Client: What is the target?

Consultant: It is an Hpt domain-containing protein from Tranquillimonas rosea, and the sequence may cover just one domain. The site is mostly helical, with a hydrophobic patch, arginines beside a loop, and an acidic stretch.

Client: Here is the target sequence: MNRASSQAQFDGQVSAIRDQFLAGLPDRILEMEALCVALRRAPDRGRIDQLGMHLHKIAGIAGSLGYARLGETARRADATVSQAPAEASAAALWHEIEAQVEQCLDDMEDALDALDRSA

And here is the starting antibody Fv: VH: QVQLQQWGAGLLKPSETLSLTCGVYGESLFAGLWSWVRQPPGKRLEWIGEIFNQEVPYYHPSLKSRVTISLDMSKNQFSLNLTSVTAADTAVYFCARTNPRKFSFFSPWGQGTLVTVSS VL: DIQMTQSPSFVSASVGDRVTITCRASQGIGEYLAWYQQKPGKAPKLVIYAADNLQSGVPSRFSGSGSGTEFTLTISSLQPEDFATYYCQHSRYPLSFGQGTKLEIK

Predicted structure:
Amino acid sequence: MNRASSQAQFDGQVSAIRDQFLAGLPDRILEMEALCVALRRAPDRGRIDQLGMHLHKIAGIAGSLGYARLGETARRADATVSQAPAEASAAALWHEIEAQVEQCLDDMEDALDALDRSA
Amino acid sequence: QVQLQQWGAGLLKPSETLSLTCGVYGESLFAGLWSWVRQPPGKRLEWIGEIFNQEVPYYHPSLKSRVTISLDMSKNQFSLNLTSVTAADTAVYFCARTNPRKFSFFSPWGQGTLVTVSS
Amino acid sequence: DIQMTQSPSFVSASVGDRVTITCRASQGIGEYLAWYQQKPGKAPKLVIYAADNLQSGVPSRFSGSGSGTEFTLTISSLQPEDFATYYCQHSRYPLSFGQGTKLEIK
Repeated sequence: MNRASSQAQFDGQVSAIRDQFLAGLPDRILEMEALCVALRRAPDRGRIDQLGMHLHKIAGIAGSLGYARLGETARRADATVSQAPAEASAAALWHEIEAQVEQCLDDMEDALDALDRSA
Repeated sequence: QVQLQQWGAGLLKPSETLSLTCGVYGESLFAGLWSWVRQPPGKRLEWIGEIFNQEVPYYHPSLKSRVTISLDMSKNQFSLNLTSVTAADTAVYFCARTNPRKFSFFSPWGQGTLVTVSS
Repeated sequence: DIQMTQSPSFVSASVGDRVTITCRASQGIGEYLAWYQQKPGKAPKLVIYAADNLQSGVPSRFSGSGSGTEFTLTISSLQPEDFATYYCQHSRYPLSFGQGTKLEIK
């Protein structure tokens, strides 16, 4: 009885966190897309670091919410950005993470599409 | 399905300003990257520039001193202005949608507008 | 800036023929290449994106291949509606197109 009641509270808390994460995805996708558009035109370290902030936040939570590939891809790209020396070439750094960032965007869009179908 | 319809004046004298408008149907301007491309008679397509989500427009370097691309979110329209036209600006002008993601390719296109600059 | 060169500039072919059009980039562009079909008086129509992905609604007789600097568009069995001009386009900045390949009936 008490353990079943505590499990129901825990499940409700995880569900609320997932709902919050999903509710924020449209804005996160748009912000990350704007950074990608700019970086394809001209790589710069400032925008790469801004992408790194998004990747870091995704990596910190996505896996525990059941979005395993999204979390792992974000973690690898975040590590690449955060471990890059200050003098690293922005073009080389962008080319290294670009595919991973696009995969994260695809996975986030898939998460939103799955939500729409379940509604 | 997204559809693009374009309009504007087709006959200009040298030194006038070319002004074209593209209406977007079936999708918000927010969802895409919006471009202008021109084709001089019998010649290859030439990319003019693009605009994404009220960001600063990005133009082909050879045209950037004369070109302005802008959005009107309330009418779901975007426009092209090209100042100080000469006979070299005679072309069919197309608006087009491109995906803001990794591969910038154009689909769909507007119907095209022939702009003739008299000598 | 990246230069795109198509070959041949002109193809004369018969219905049922296999046709291959080549596009060469002056620098490596990875898979960032698209192919368009354009008929007289009409806007271009996307056929292939990202070098080898068939656009929705395009017949399966069209295929693309290549990466880096060399790309091909192949039509395996020409149909009457395939006679048009074909352009390649790279998606590095500034964007640019090939000079076109006009495909005419023999």

How do they meet?

Consultant: HC and LC mark the antibody's heavy and light chains, each numbered sequentially, and unmarked residues belong to the target. HC F30, HC L33 and HC F52 cover the patch around L30, A34 and V37. HC E50 pairs with R41, while HC R101 reaches the acidic stretch at E102, D106 and E109. All structures and binding effects here are computed and would need testing in the laboratory. Each design is compared with the template, meaning the best design so far.

Client: What does HC P100I do in CDR-H3?

Consultant: It gives a predicted gain. The proline offers only a backbone hydrogen bond to R40. Isoleucine keeps that bond and also rests against E33 and V37, so the benefit probably comes from covering more of the helix. This design becomes the template.

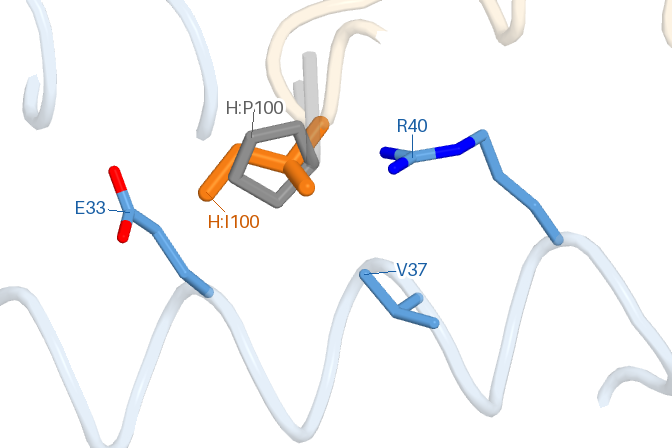
HC P100I is shown with target E33, V37 and R40, with the old side chain gray, the new one orange and target residues blue. Only one of the repeated predictions is pictured each time, with dashes for its possible hydrogen bonds; only those that persist from model to model count as bonds in the text.

Client: What about HC R101G + LC Y93D, in the two CDR3 loops?

Consultant: The predicted effect is strongly negative, and no reliable binding pose emerges. In the template, HC R101 forms salt bridges with E102, D106 and E109, hydrogen-bonds to the E102 backbone and lies against E33 and L105. LC Y93 leans on R40 and R41. Glycine has no side chain and aspartate has no ring, but this design cannot separate their effects.

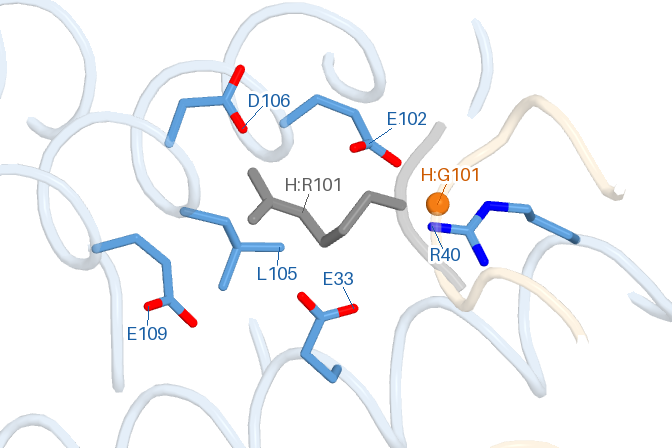
HC R101G is shown with target E33, R40, E102, L105, D106 and E109.

Client: And HC R101I + LC Y32R?

Consultant: That brings a large predicted loss, with no dependable placement on the target. Isoleucine cannot form the salt bridges of HC R101. LC Y32, in CDR-L1, hydrogen-bonds to E98 in the template, and what arginine does there cannot be read from this pair.

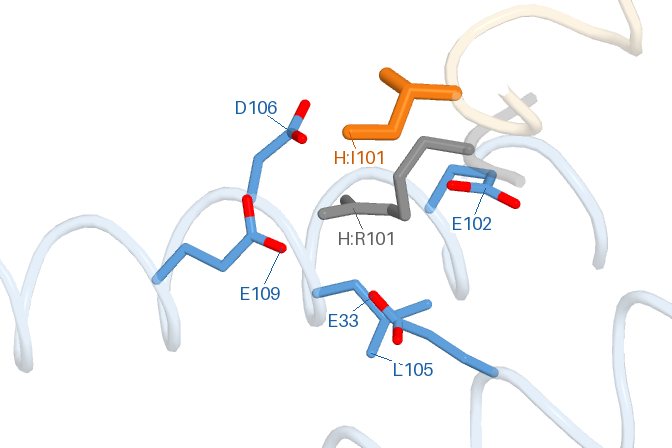
HC R101I, laid onto the template's pose, is shown with target E33, E102, L105, D106 and E109.

Client: How does LC Y93D fare alone?

Consultant: Its predicted effect is negative. Aspartate still touches R41 but loses the tyrosine's contact with R40. An acid might seem a natural partner for arginines, yet no salt bridge appears, and the broad ring apparently serves better.

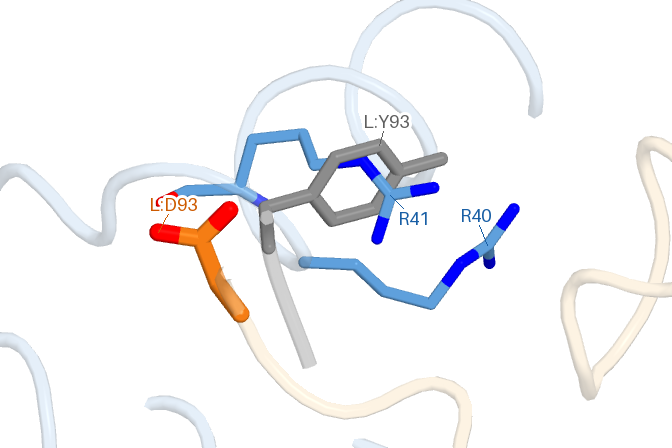
LC Y93D is shown with target R40 and R41.

Client: What happens with HC R101N?

Consultant: The predicted loss is large, and the binding pose becomes uncertain. Asparagine can donate hydrogen bonds, but it is short and neutral. Polarity alone seems unable to replace arginine's pairing with the acidic stretch.

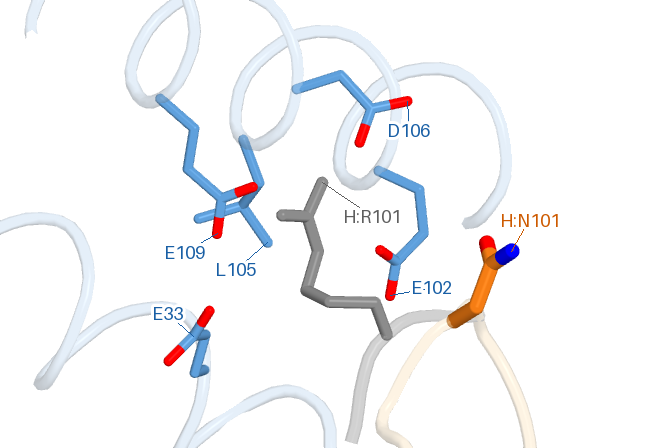
HC R101N, laid onto the template's pose, is shown with target E33, E102, L105, D106 and E109.

Client: And HC R101L?

Consultant: Here too the predicted effect is strongly negative, with no trustworthy pose. Leucine could in principle mimic the arginine's hydrocarbon stem against L105, but it offers the carboxylates nothing. That suggests the charged tip matters.

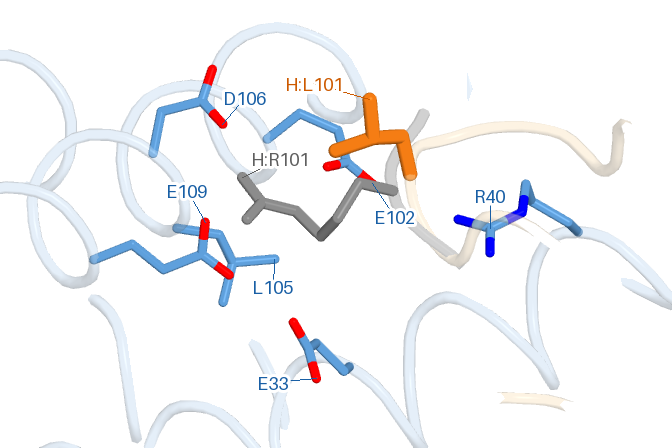
HC R101L, laid onto the template's pose, is shown with target E33, R40, E102, L105, D106 and E109.

Client: What comes of HC A31L + HC I100L?

Consultant: Together they produce a predicted loss. In CDR-H1, HC A31 only grazes L30, and leucine makes fuller contact. HC L100, however, keeps the backbone bond to R40 while losing E33 and V37. Isoleucine branches nearer the backbone and may fit that surface better, though neither mutation is isolated.

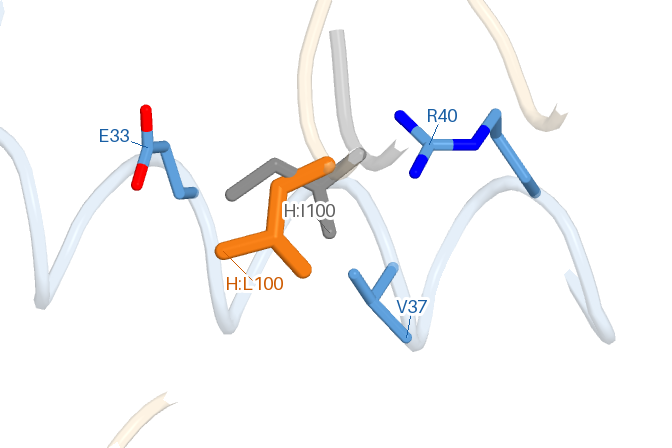
HC I100L is shown with target E33, V37 and R40.

Client: How about HC F52L, in CDR-H2?

Consultant: The predicted effect is positive. Both side chains sit against A34, but with leucine in place HC L33 regains a contact with V37, while LC R92 gives up a hydrogen bond to H95. The smaller side chain may let the antibody settle better onto the hydrophobic patch. The template now carries HC P100I + HC F52L.

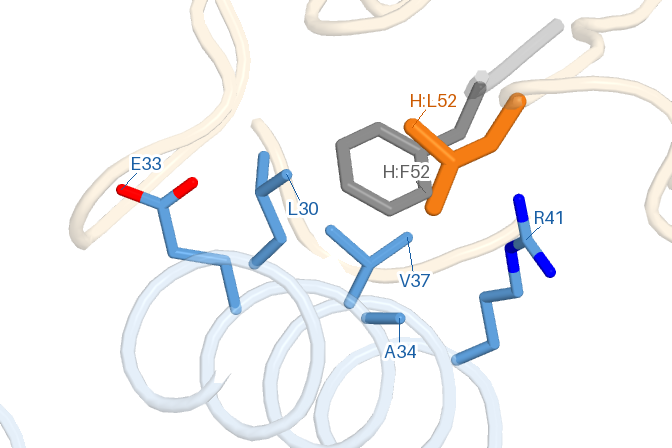
HC F52L is shown with target L30, E33, A34, V37 and R41.

Client: What does HC R101G do by itself on this template?

Consultant: It causes a large predicted loss and leaves no convincing pose. The arginine here pairs with E33 as well as E102, D106 and E109. Removing that side chain is enough to undo the modelled interface, without any light-chain change.

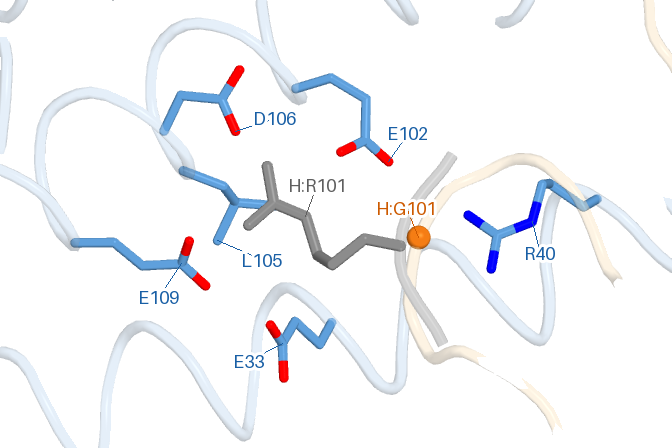
HC R101G, laid onto the template's pose, is shown with target E33, R40, E102, L105, D106 and E109.

Client: And HC R101G + LC Y93E?

Consultant: The predicted effect is again strongly negative, with the placement unresolved. Glutamate reaches further than aspartate, but replacing the ring beside R40 and R41 with it does not rescue the glycine design. Since HC R101G alone already loses the pose, this says little about glutamate itself.

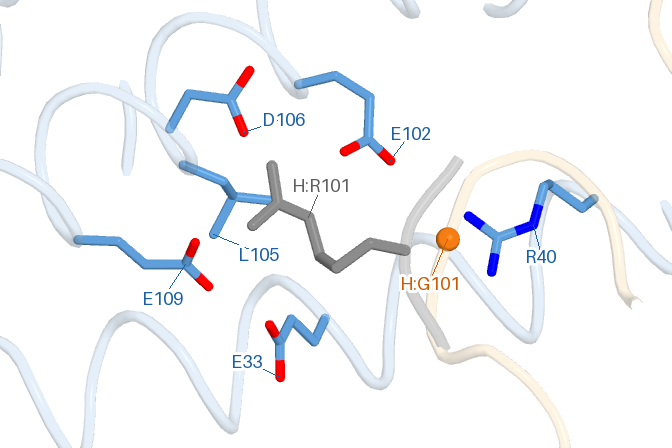
HC R101G from this pair, laid onto the template's pose, is shown with target E33, R40, E102, L105, D106 and E109.

Client: What about LC Y32R + LC P94L?

Consultant: This pair yields a predicted gain. LC R32 replaces the tyrosine's hydrogen bond to E98 with a salt bridge. LC position 94, in CDR-L3, has no lasting target contact as either proline or leucine. Its neighbor LC Y93 trades packing against R40 for a backbone-to-backbone hydrogen bond with it, and also meets P43. HC S104 gains a hydrogen bond to R41. Both the charge pairing and a looser loop could contribute, so the credit stays with the pair, which joins the template.

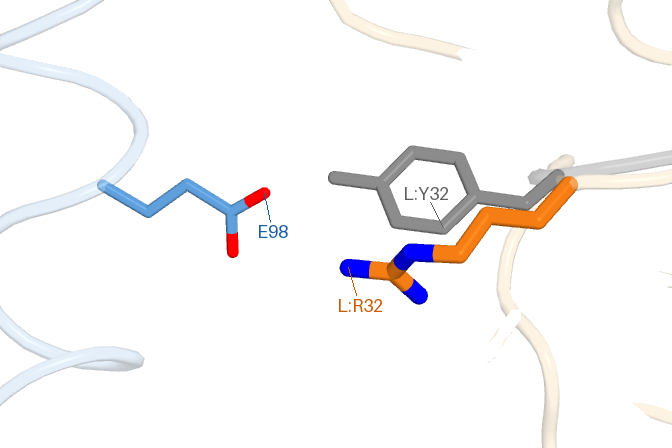
LC Y32R is shown with target E98.

Client: How does HC S104T fare, in CDR-H3?

Consultant: It comes out as a predicted loss. Threonine keeps the hydrogen bond to R41 and adds packing against it, but LC L95 loses its own contact with R41. The extra methyl group may crowd a space both chains share.

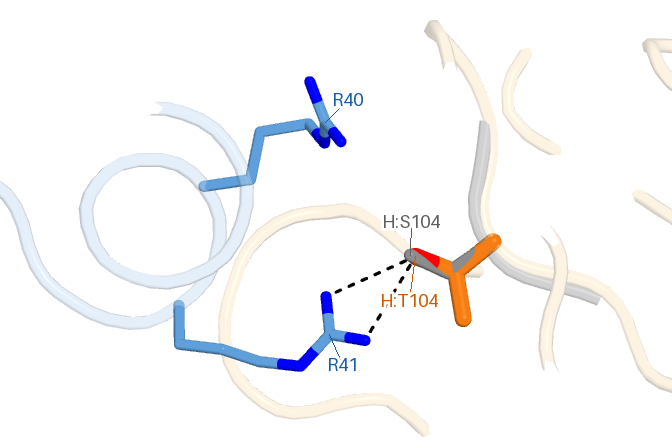
HC S104T is shown with target R40 and R41.

Client: And HC N53L + HC Y58F, both in CDR-H2?

Consultant: The predicted effect is roughly neutral. HC position 53 makes no consistent contact before or after. HC F58, lacking the hydroxyl, keeps R41 but loses A42, while HC E55 picks up a salt bridge with R47. These shifts may offset each other, and the template stays.

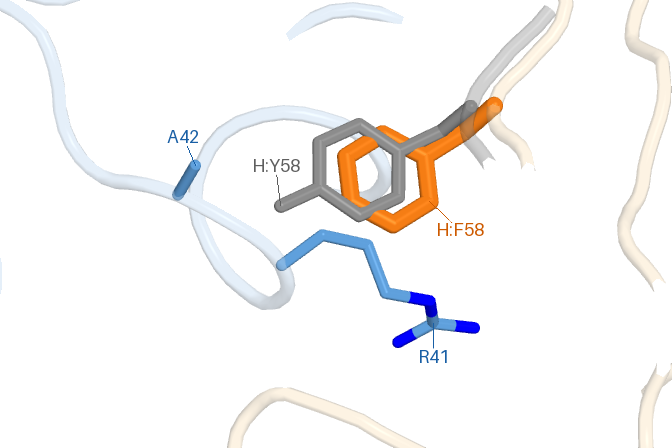
HC Y58F is shown with target R41 and A42.

Client: What does HC L52K + HC Y58R give?

Consultant: A large predicted loss, with no credible pose. In the template, HC L52 covers A34 and V37, and HC Y58 lies against R41 and A42. The mutations would put positive charges by a hydrophobic patch and a target arginine. Either could be responsible.

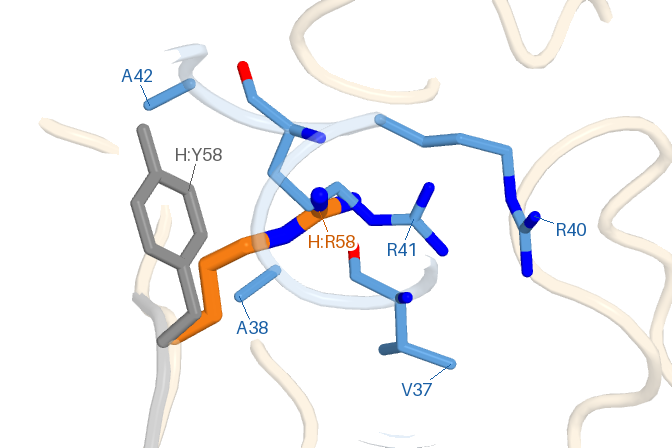
HC Y58R, laid onto the template's pose, is shown with target V37, A38, R40, R41 and A42.

Client: What about HC L52V?

Consultant: Its predicted effect is strongly negative, and the pose is no longer well defined. Valine is still hydrophobic, but it is shorter and may not span A34 and V37. Since leucine also beats phenylalanine, this position seems to favor an intermediate size.

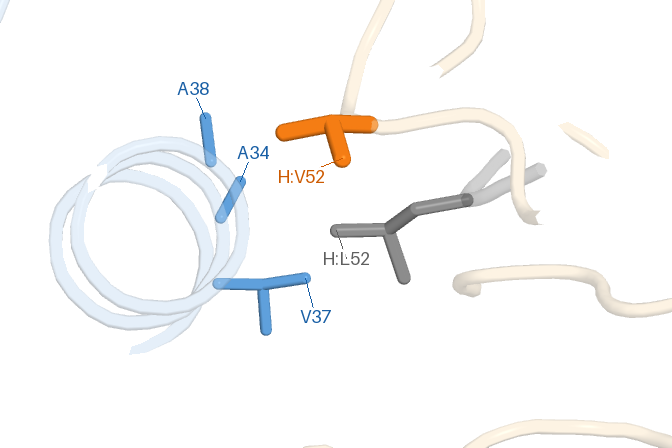
HC L52V is shown with target A34, V37 and A38.

Client: And HC F30S, in CDR-H1?

Consultant: The prediction is essentially unchanged. Serine gives up the phenylalanine's contact with L30, which suggests that contact contributes little. The template keeps HC F30.

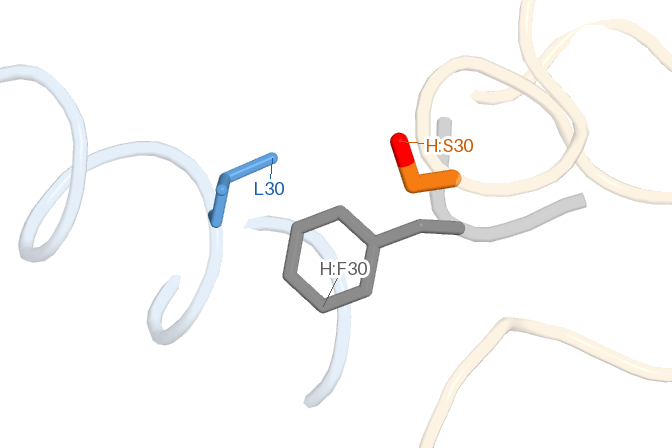
HC F30S is shown with target L30.

Client: Which design is best overall?

Consultant: The one carrying HC F52L + HC P100I + LC Y32R + LC P94L. It shows a large predicted gain over the start, with moderate confidence in the modelled interface.

Its sequence is: VH: QVQLQQWGAGLLKPSETLSLTCGVYGESLFAGLWSWVRQPPGKRLEWIGEILNQEVPYYHPSLKSRVTISLDMSKNQFSLNLTSVTAADTAVYFCARTNIRKFSFFSPWGQGTLVTVSS VL: DIQMTQSPSFVSASVGDRVTITCRASQGIGERLAWYQQKPGKAPKLVIYAADNLQSGVPSRFSGSGSGTEFTLTISSLQPEDFATYYCQHSRYLLSFGQGTKLEIK

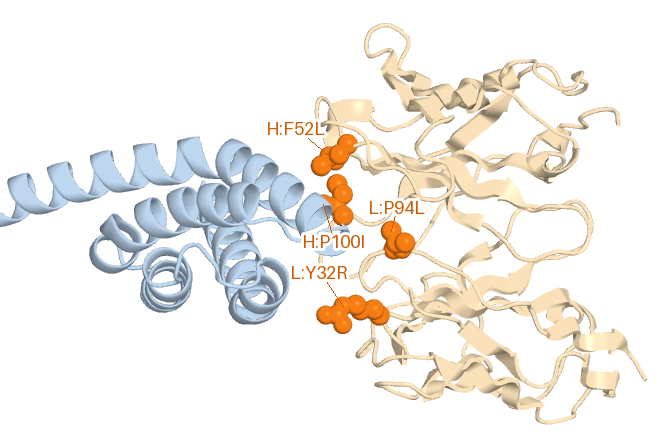
The whole final complex is shown with the target pale blue, the binder pale orange and the side chains that differ from the start as orange spheres.

Client: So what does this target want from a binder?

Consultant: The predictions favor a long, positive side chain facing E102, D106 and E109. HC R101 fills that role, supported by HC K102 at D106, and every replacement tried loses the pose. Along E33, A34 and V37 they favor well-fitted hydrophobic side chains: leucine at HC 52 and isoleucine at HC 100, with HC L33 alongside.

Around R40 and R41, they favor tyrosine at LC 93 and a small serine at HC 104, with HC E50 supplying the salt bridge to R41. Arginine at LC 32 suits E98, though its gain appears only together with LC P94L. HC 30 looks tolerant.

The changes to avoid are neutral residues at HC 101, valine at HC 52, positive charges at HC 52 and HC 58 together, aspartate at LC 93 and extra bulk at HC 104.